# Minibinder design against a Micrococcaceae PKD domain-containing protein

Target, a PKD domain-containing protein from Micrococcaceae (possibly a single domain): MQPATVGSQPGPHTLRGQETNFYADATVQEFNITLLGQKVHITATPATYTWNYGDGTLWGPTISAGAPLPDERIGEQTKTSHIYTATGKYAINLTTHFNGTYTVNGGPNLPIPGQGNIASNPLGLTVWRAVTHNYADNCNENPNGVGC

Starting minibinder, 64 residues: MKKRPFSKQMIRYNIRELVKTGELKTDKVRVLYEEYDSEKGRNTLYLITEDGKELIVIHFERDD

Predicted starting complex, target first:
């Protein structure tokens, strides 16, 4: 069973305080196993998601796997976005909660009781701080520039 | 460093924060120069406003 692929915007680097969008692909998965000599076909359908942002923050279960933003909208809050308050390296995981059905040897489609849970591979994200200095030309029309 | 930690979106975020606080009058900037300390993850970006009147120096740092 394949885990969802997780992405971030910005990524693989972001800033402390910057709204960082997280999203995943989550599709219906089908696979076959042999169990006690029987051919079992399983269909797993994503239902809900739990985000672990790697800093002690969890979000979910939620119905949203998120979606990528167009470039000009990166930094907007989304249903799956997160703001980190400390610099560092973080590993982000998404657990996808699946509802399942199965057949045995091509027989009737039957529900699997409960939900399956599959964690994504970790997404690595480095959180930086930006220390910014602005040097205006107001030193009487920029005498020698930067910081005067 | 061959792989820098800053992206267009990170730069844009920081510049827009300066405009929002009134410290900068325009978000129209271009890159003049980049310096790398790739082993320590400290990188410095030098930007100038399109009117040439303001220099912006951004240090990208971790844990310090």
């Amino acid at each position: 069973m394949q885990p969802a692929t997780v992405g971030s915007q910005p990524g693989p680097h972001t800033l402390r305080g910057q709204e960082t969008n997280f999203y995943a692909d989550a599709t219906v998965q089908e696979f076959n196993i042999t169990l006690l000599g029987q051919k079992v076909h399983i269909t797993a359908t994503p239902a809900t998601y739990t985000w672990n942002y790697g800093d002690g923050t969890l979000w979910g279960p939620t119905i949203s796997a998120g979606a990528p933003l167009p470039d000009e909208r990166i930094g907007e809050q989304t249903k799956t976005s997160h703001i980190y308050t400390a610099t560092g390296k973080y590993a982000i995981n998404l657990t996808t909660h699946f509802n399942g059905t199965y057949t045995v040897n091509g027989g009737p489609n039957l529900p699997i009781p409960g939900q399956g849970n599959i964690a994504s591979n970790p997404l690595g994200l480095t959180v930086w701080r930006a220390v910014t200095h602005n040097y205006a030309d107001n030193c009487n029309e920029n005498p020698n520039g930067v910081g005067c | 460093m061959k792989k820098r930690p800053f992206s267009k979106q990170m730069i844009r975020y920081n510049i827009r924060e300066l405009v929002k606080t009134g410290e900068l009058k325009t978000d129209k900037v271009r890159v003049l120069y980049e310096e790398y300390d790739s082993e320590k993850g400290r990188n410095t970006l030098y930007l100038i406003t399109e009117d040439g009147k303001e220099l912006i120096v951004i240090h990208f740092e971790r844990d310090d």

In the starting model, the binder's third strand paired with target residues R129 to D137 through backbone hydrogen bonds. Its helix lay against target L15, Q18, D71 and I74, and its tail reached target T87 and W128. All structures and binding outcomes here were computed, with no laboratory measurements. Each design was made from the best one so far, called the template.

## The paired strand and the helix

The first change, L55T, replaced a strand leucine that rested against target Y135 and shared a backbone hydrogen bond with it. It was predicted to be tolerated, without benefit, so the template stayed. Threonine kept the backbone bond but lost the packing, suggesting that leucine's contact with the ring was dispensable.

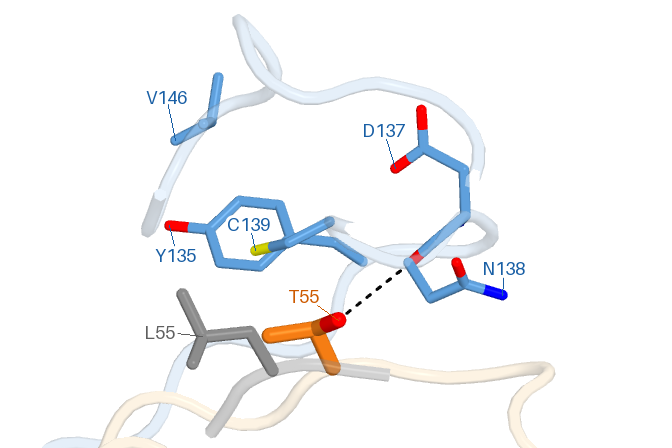
L55T near target Y135, D137 and V146, with the old side chain in gray, the new one in orange and target residues in blue. Each close-up shows one of several predicted models, with close polar atoms joined by dashes; the description keeps to bonds found in a majority of the models.

P5I/Q9E/E50D altered a loop proline touching target H13 and W128, a helix glutamine contacting target D71 and I74, and a loop glutamate with no steady partner. Predicted affinity hardly moved, and the changes were dropped. Binder I5 kept proline's contacts, while E9 still touched target I74 but put a negative charge beside D71. The salt bridge from binder R12 to target D71 and the hydrogen bond from binder N14 to target T132 disappeared, apparently at little net cost.

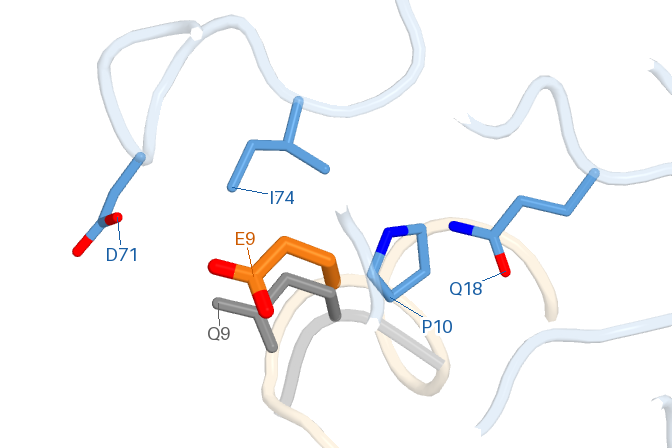
Q9E with target P10, Q18, D71 and I74.

Just past the strand, E61L removed a glutamate that met target R129 through backbone pairing, packing and a salt bridge. The modelled interface held level, leaving the template as it was. Leucine preserved the pairing and packing, so the salt bridge seemed unnecessary in this pose.

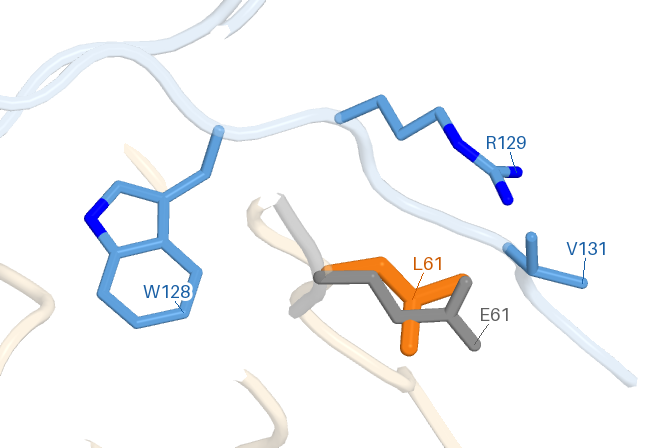
E61L with target W128, R129 and V131.

V57Q put a polar side chain on the strand where valine paired with target H133 and leaned on Y135. This was predicted to be neutral and was not kept. Glutamine retained the pairing, packed against target H133 and hydrogen-bonded to Y135, plausibly an even trade for the hydrophobic contact.

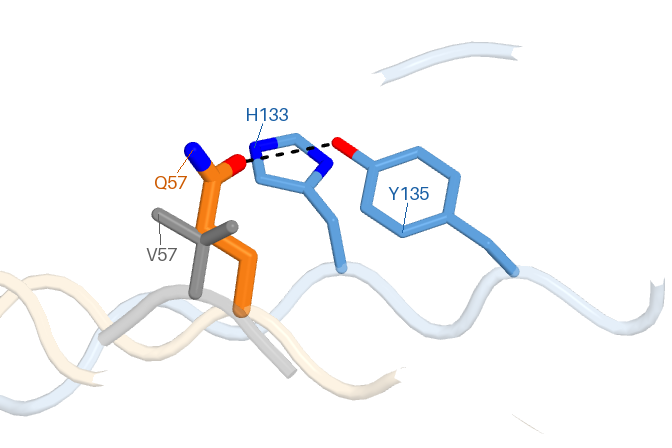
V57Q with target H133 and Y135.

E54K reversed the charge of a strand residue lying against target A136. Predicted affinity was essentially unchanged, and the template stood. Lysine only grazed target Y135, A136 and D137, forming no salt bridge with the aspartate, which may explain why the reversal mattered little.

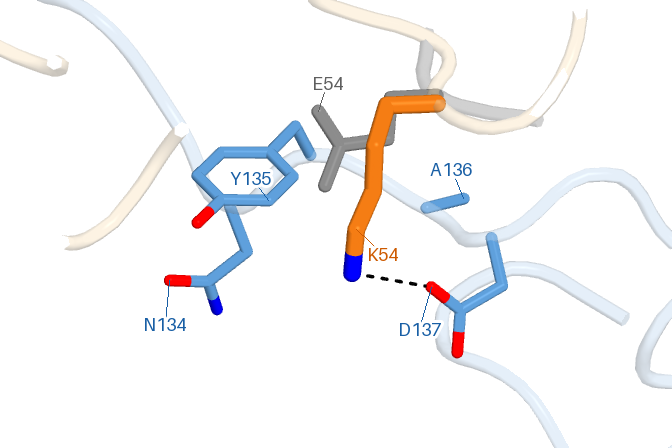
E54K with target N134, Y135, A136 and D137.

In the helix, Q9S shortened the glutamine that hydrogen-bonded to target D71 and touched I74. The change was tolerated in the prediction but not adopted. Serine still reached target I74, and a backbone hydrogen bond to target Q18 perhaps offset the lost interactions with D71.

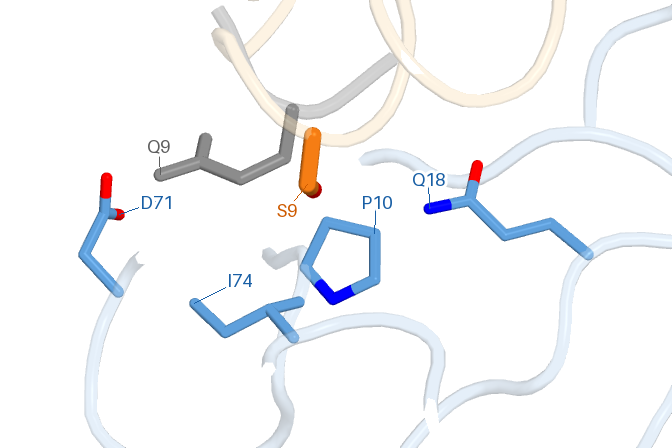
Q9S with target P10, Q18, D71 and I74.

R12N/K53N/V57I changed the helix arginine salt-bridged to target D71, along with the strand residues paired with target D137 and H133. The modelled interface deteriorated, and the design was discarded. No reliable pose emerged, so new contacts could not be read. Disturbing helix and strand together may have been too much, but no single change could be blamed.

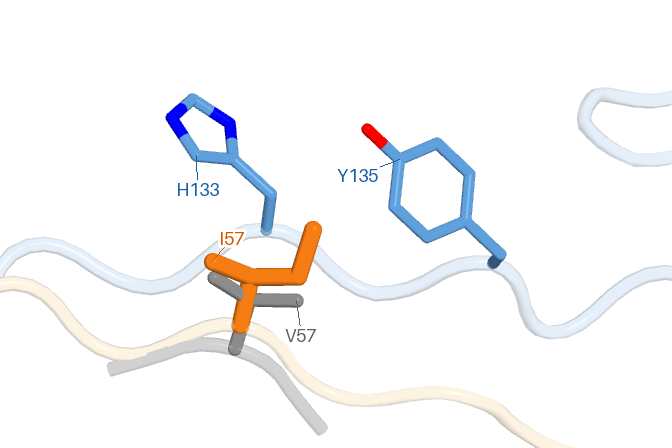
V57I with target H133 and Y135.

## The tail, with the helix and strand

D64Y replaced the binder's last residue, which had no stable target contact. Predicted affinity stayed about the same, as did the choice of template. Tyrosine settled against target T87, G88 and K89, but packing by a probably mobile terminus seemed to add little.

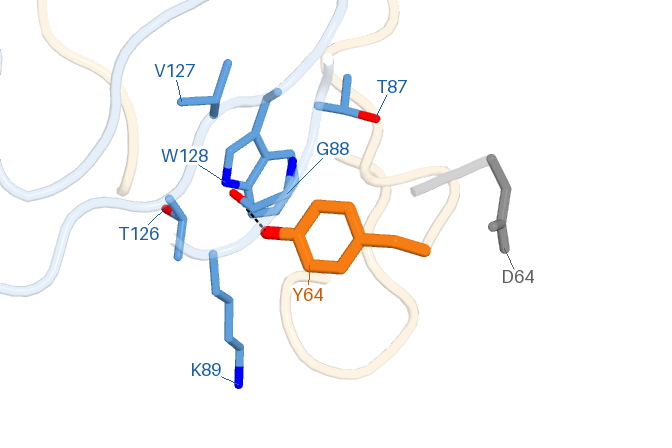
D64Y near target T87, G88 and K89, with the old binder laid onto the new pose.

R12L/E54W/R62N replaced the arginine bonded to target D71, the glutamate on target A136, and a tail arginine that touched target T126 and W128 near the positively charged K89. The combination was predicted to be tolerated and was not carried forward. Binder L12 had no steady partner, W54 spread over target N134 to A136, and N62 still touched target W128. Broader packing and less charge repulsion may have balanced the lost bonds to target D71.

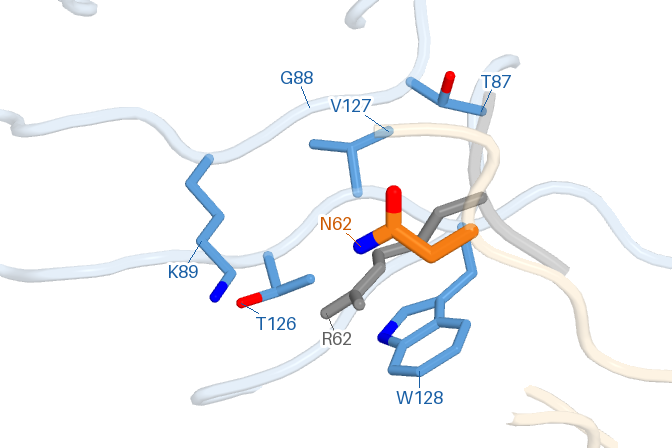
R62N with target K89, T126 and W128.

In R12F/K53M/R62Y, the same two arginines became aromatic, and methionine replaced the lysine paired with target D137. Predicted affinity decreased, so the template was retained. The binder could not be placed with confidence, leaving the cause open. This design and R12N/K53N/V57I both lost binder K53, hinting that a positive charge near target D137 helped, although that change was never isolated.

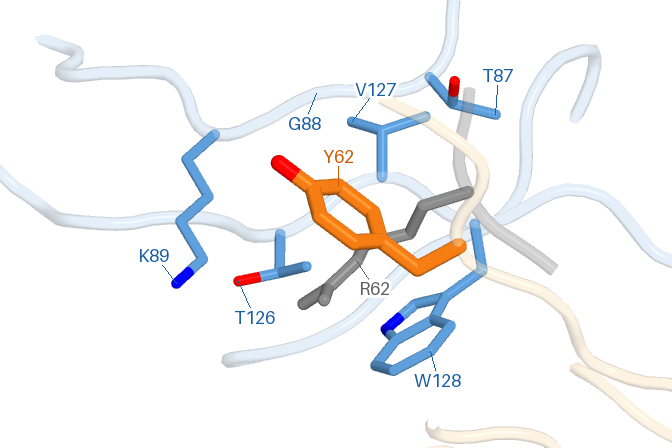
R62Y with target K89, T126 and W128.

S7V/E54A/D63V changed a loop serine that brushed target P10, the glutamate on target A136, and a tail aspartate hydrogen-bonded to target T87. The set was predicted to be damaging and was dropped. No dependable pose was available. Valine cannot make aspartate's side-chain hydrogen bonds, a possible cause that could not be separated from the other changes.

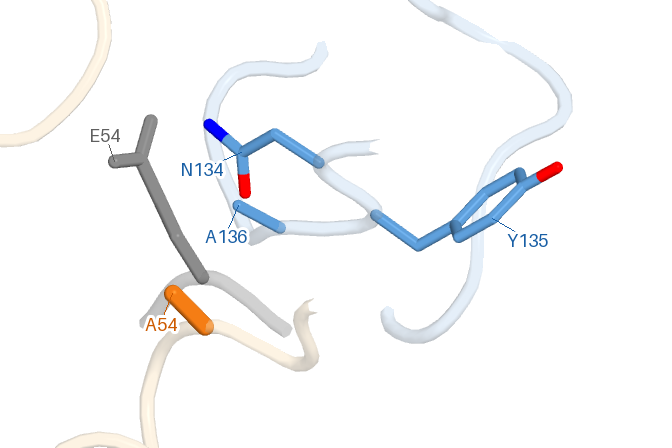
E54A with target N134, Y135 and A136.

## The strand beside target T132 to Y135

N43L/L55H/I56Q altered a second-strand asparagine without a steady contact, the leucine on target Y135, and an isoleucine that skimmed target T132 to N134. The modelled interface was about as good as before, and the template stayed. The pose shifted: binder H55 kept only its backbone bond, Q56 packed against and hydrogen-bonded to target N134, and L43 lightly touched target W128. Binder Y13 picked up target P10 and I74 as other helix residues released them, so gains and losses probably cancelled.

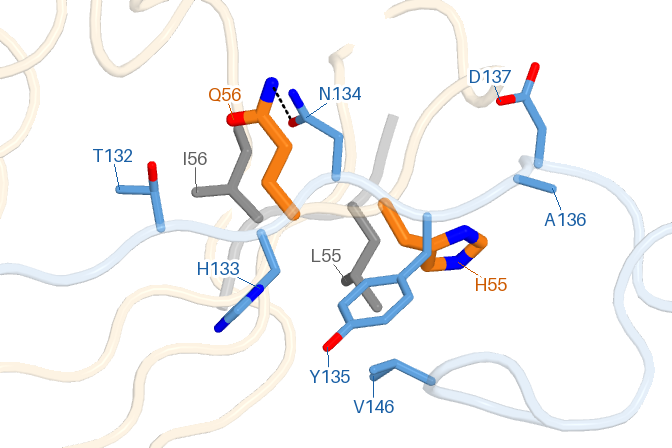
L55H/I56Q with target T132, H133, N134 and Y135.

E23Q/L55F/I58T changed a loop glutamate with a backbone hydrogen bond to target N134, the leucine on target Y135, and a strand isoleucine against target T132. Predicted affinity increased, and this design became the template. Binder Q23 and F55 kept their predecessors' contacts, T58 hydrogen-bonded to target T132, and I56 gained packing on target N134, although the helix lost bonds to target D71. An aromatic partner for tyrosine and a hydroxyl partner for threonine may each have helped, but their contributions were not separated.

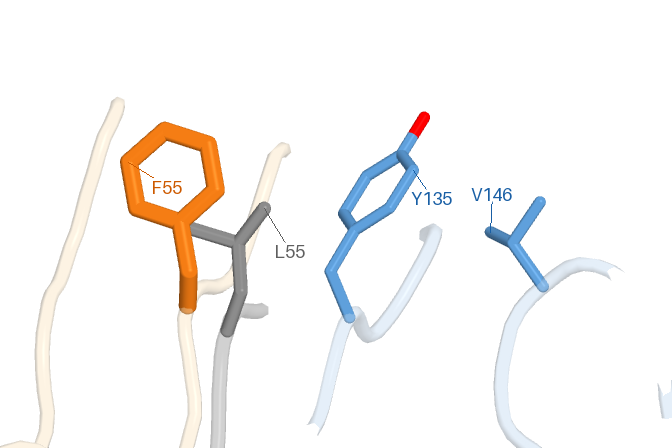
L55F with target Y135 and V146.

## The helix face and the strand's ends

Y13E/F55V/R62Y replaced the helix tyrosine lying across target L15, G17 and Q18, the phenylalanine on target Y135, and the arginine on target W128. The modelled interface deteriorated sharply, and none of the changes was kept. Without a trustworthy pose, the reason remained uncertain. A charge beside the hydrophobic target L15 could be costly, but binder F55 was also lost, and R62Y had appeared in an earlier damaging combination.

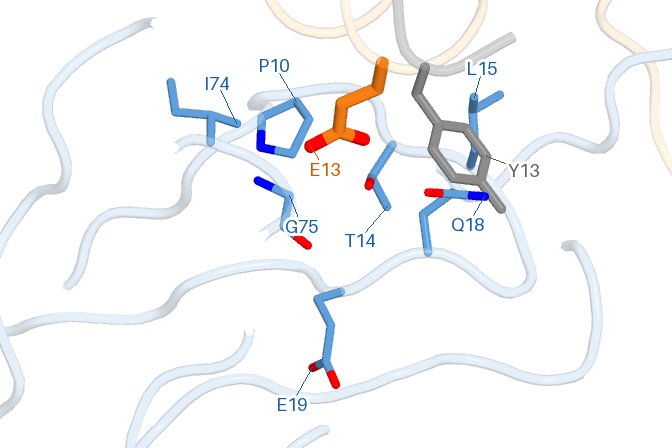
Y13E with target T14, L15, Q18 and I74.

Q9S was then made on the newer template, where glutamine touched target I74 and had a backbone hydrogen bond to Q18. Predicted affinity was little affected, so glutamine remained. Serine kept both contacts and added a hydrogen bond to target Q18. As serine and glutamate had both been tolerated, this position seemed undemanding.

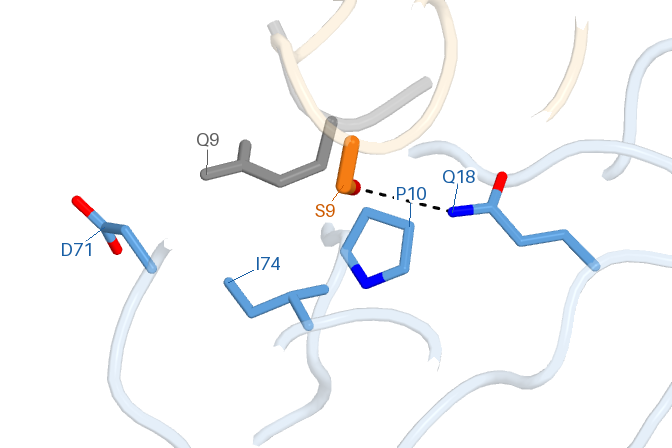
Q9S with target P10, Q18, D71 and I74.

E61Q neutralized the glutamate that paired with, packed against and salt-bridged to target R129. It was predicted to be strongly advantageous and entered the template. The pose shifted, with binder Q61 now resting on target T126 and W128 and making a backbone hydrogen bond to target T87. The strand pairing slid by one residue, so binder E54, I56, T58 and F60 paired with target Y135, H133, V131 and R129, respectively. Binder R12 also regained its salt bridge to target D71. E61L had removed the same charge without benefit, so glutamine's polar amide, the changes already in the template, or both may have favored the new register.

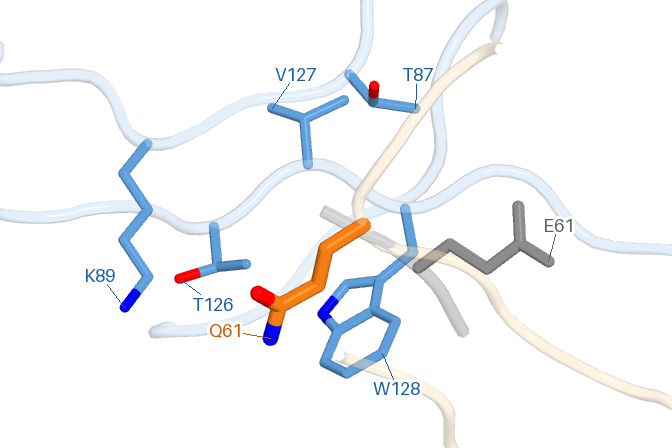
E61Q near target T87, T126 and W128, with the old binder laid onto the new pose.

## The whole interface

The best design carried E23Q/L55F/I58T/E61Q, with a confidently modelled interface and a large predicted improvement over the start.

Final sequence: MKKRPFSKQMIRYNIRELVKTGQLKTDKVRVLYEEYDSEKGRNTLYLITEDGKEFIVTHFQRDD

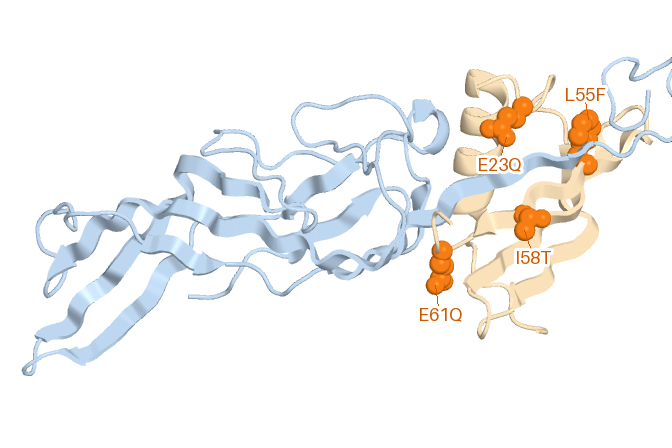
The final complex, with the target in pale blue, the binder in pale orange and side chains that differ from the start as orange spheres.

The predictions favored a binder strand paired with target R129 to Y135 through binder positions 54, 56, 58 and 60. Hydrophobic side chains covered this pairing, with binder I56 on target Y135 and F60 on target R129 and V131. Neutral, polar glutamine at binder position 61 gave the only gain traceable to one change. Binder Q23, F55 and T58 were favored as a group, with Q23 finally hydrogen-bonding to target T132 and F55 lying on target N134.

On the helix, the favored pose placed the bulky binder residues M10 and Y13 against target P10 and L15, and the positive binder residues R12 and R16 beside target D71. In the tail, the acidic binder D63 bonded to target T87 and target R16. Extra contacts at binder positions 9 and 64 brought no predicted gain. The predictions argued against combinations that made binder Y13 acidic, replaced K53, put tyrosine at position 62 or made D63 hydrophobic, though none of those changes was tested alone.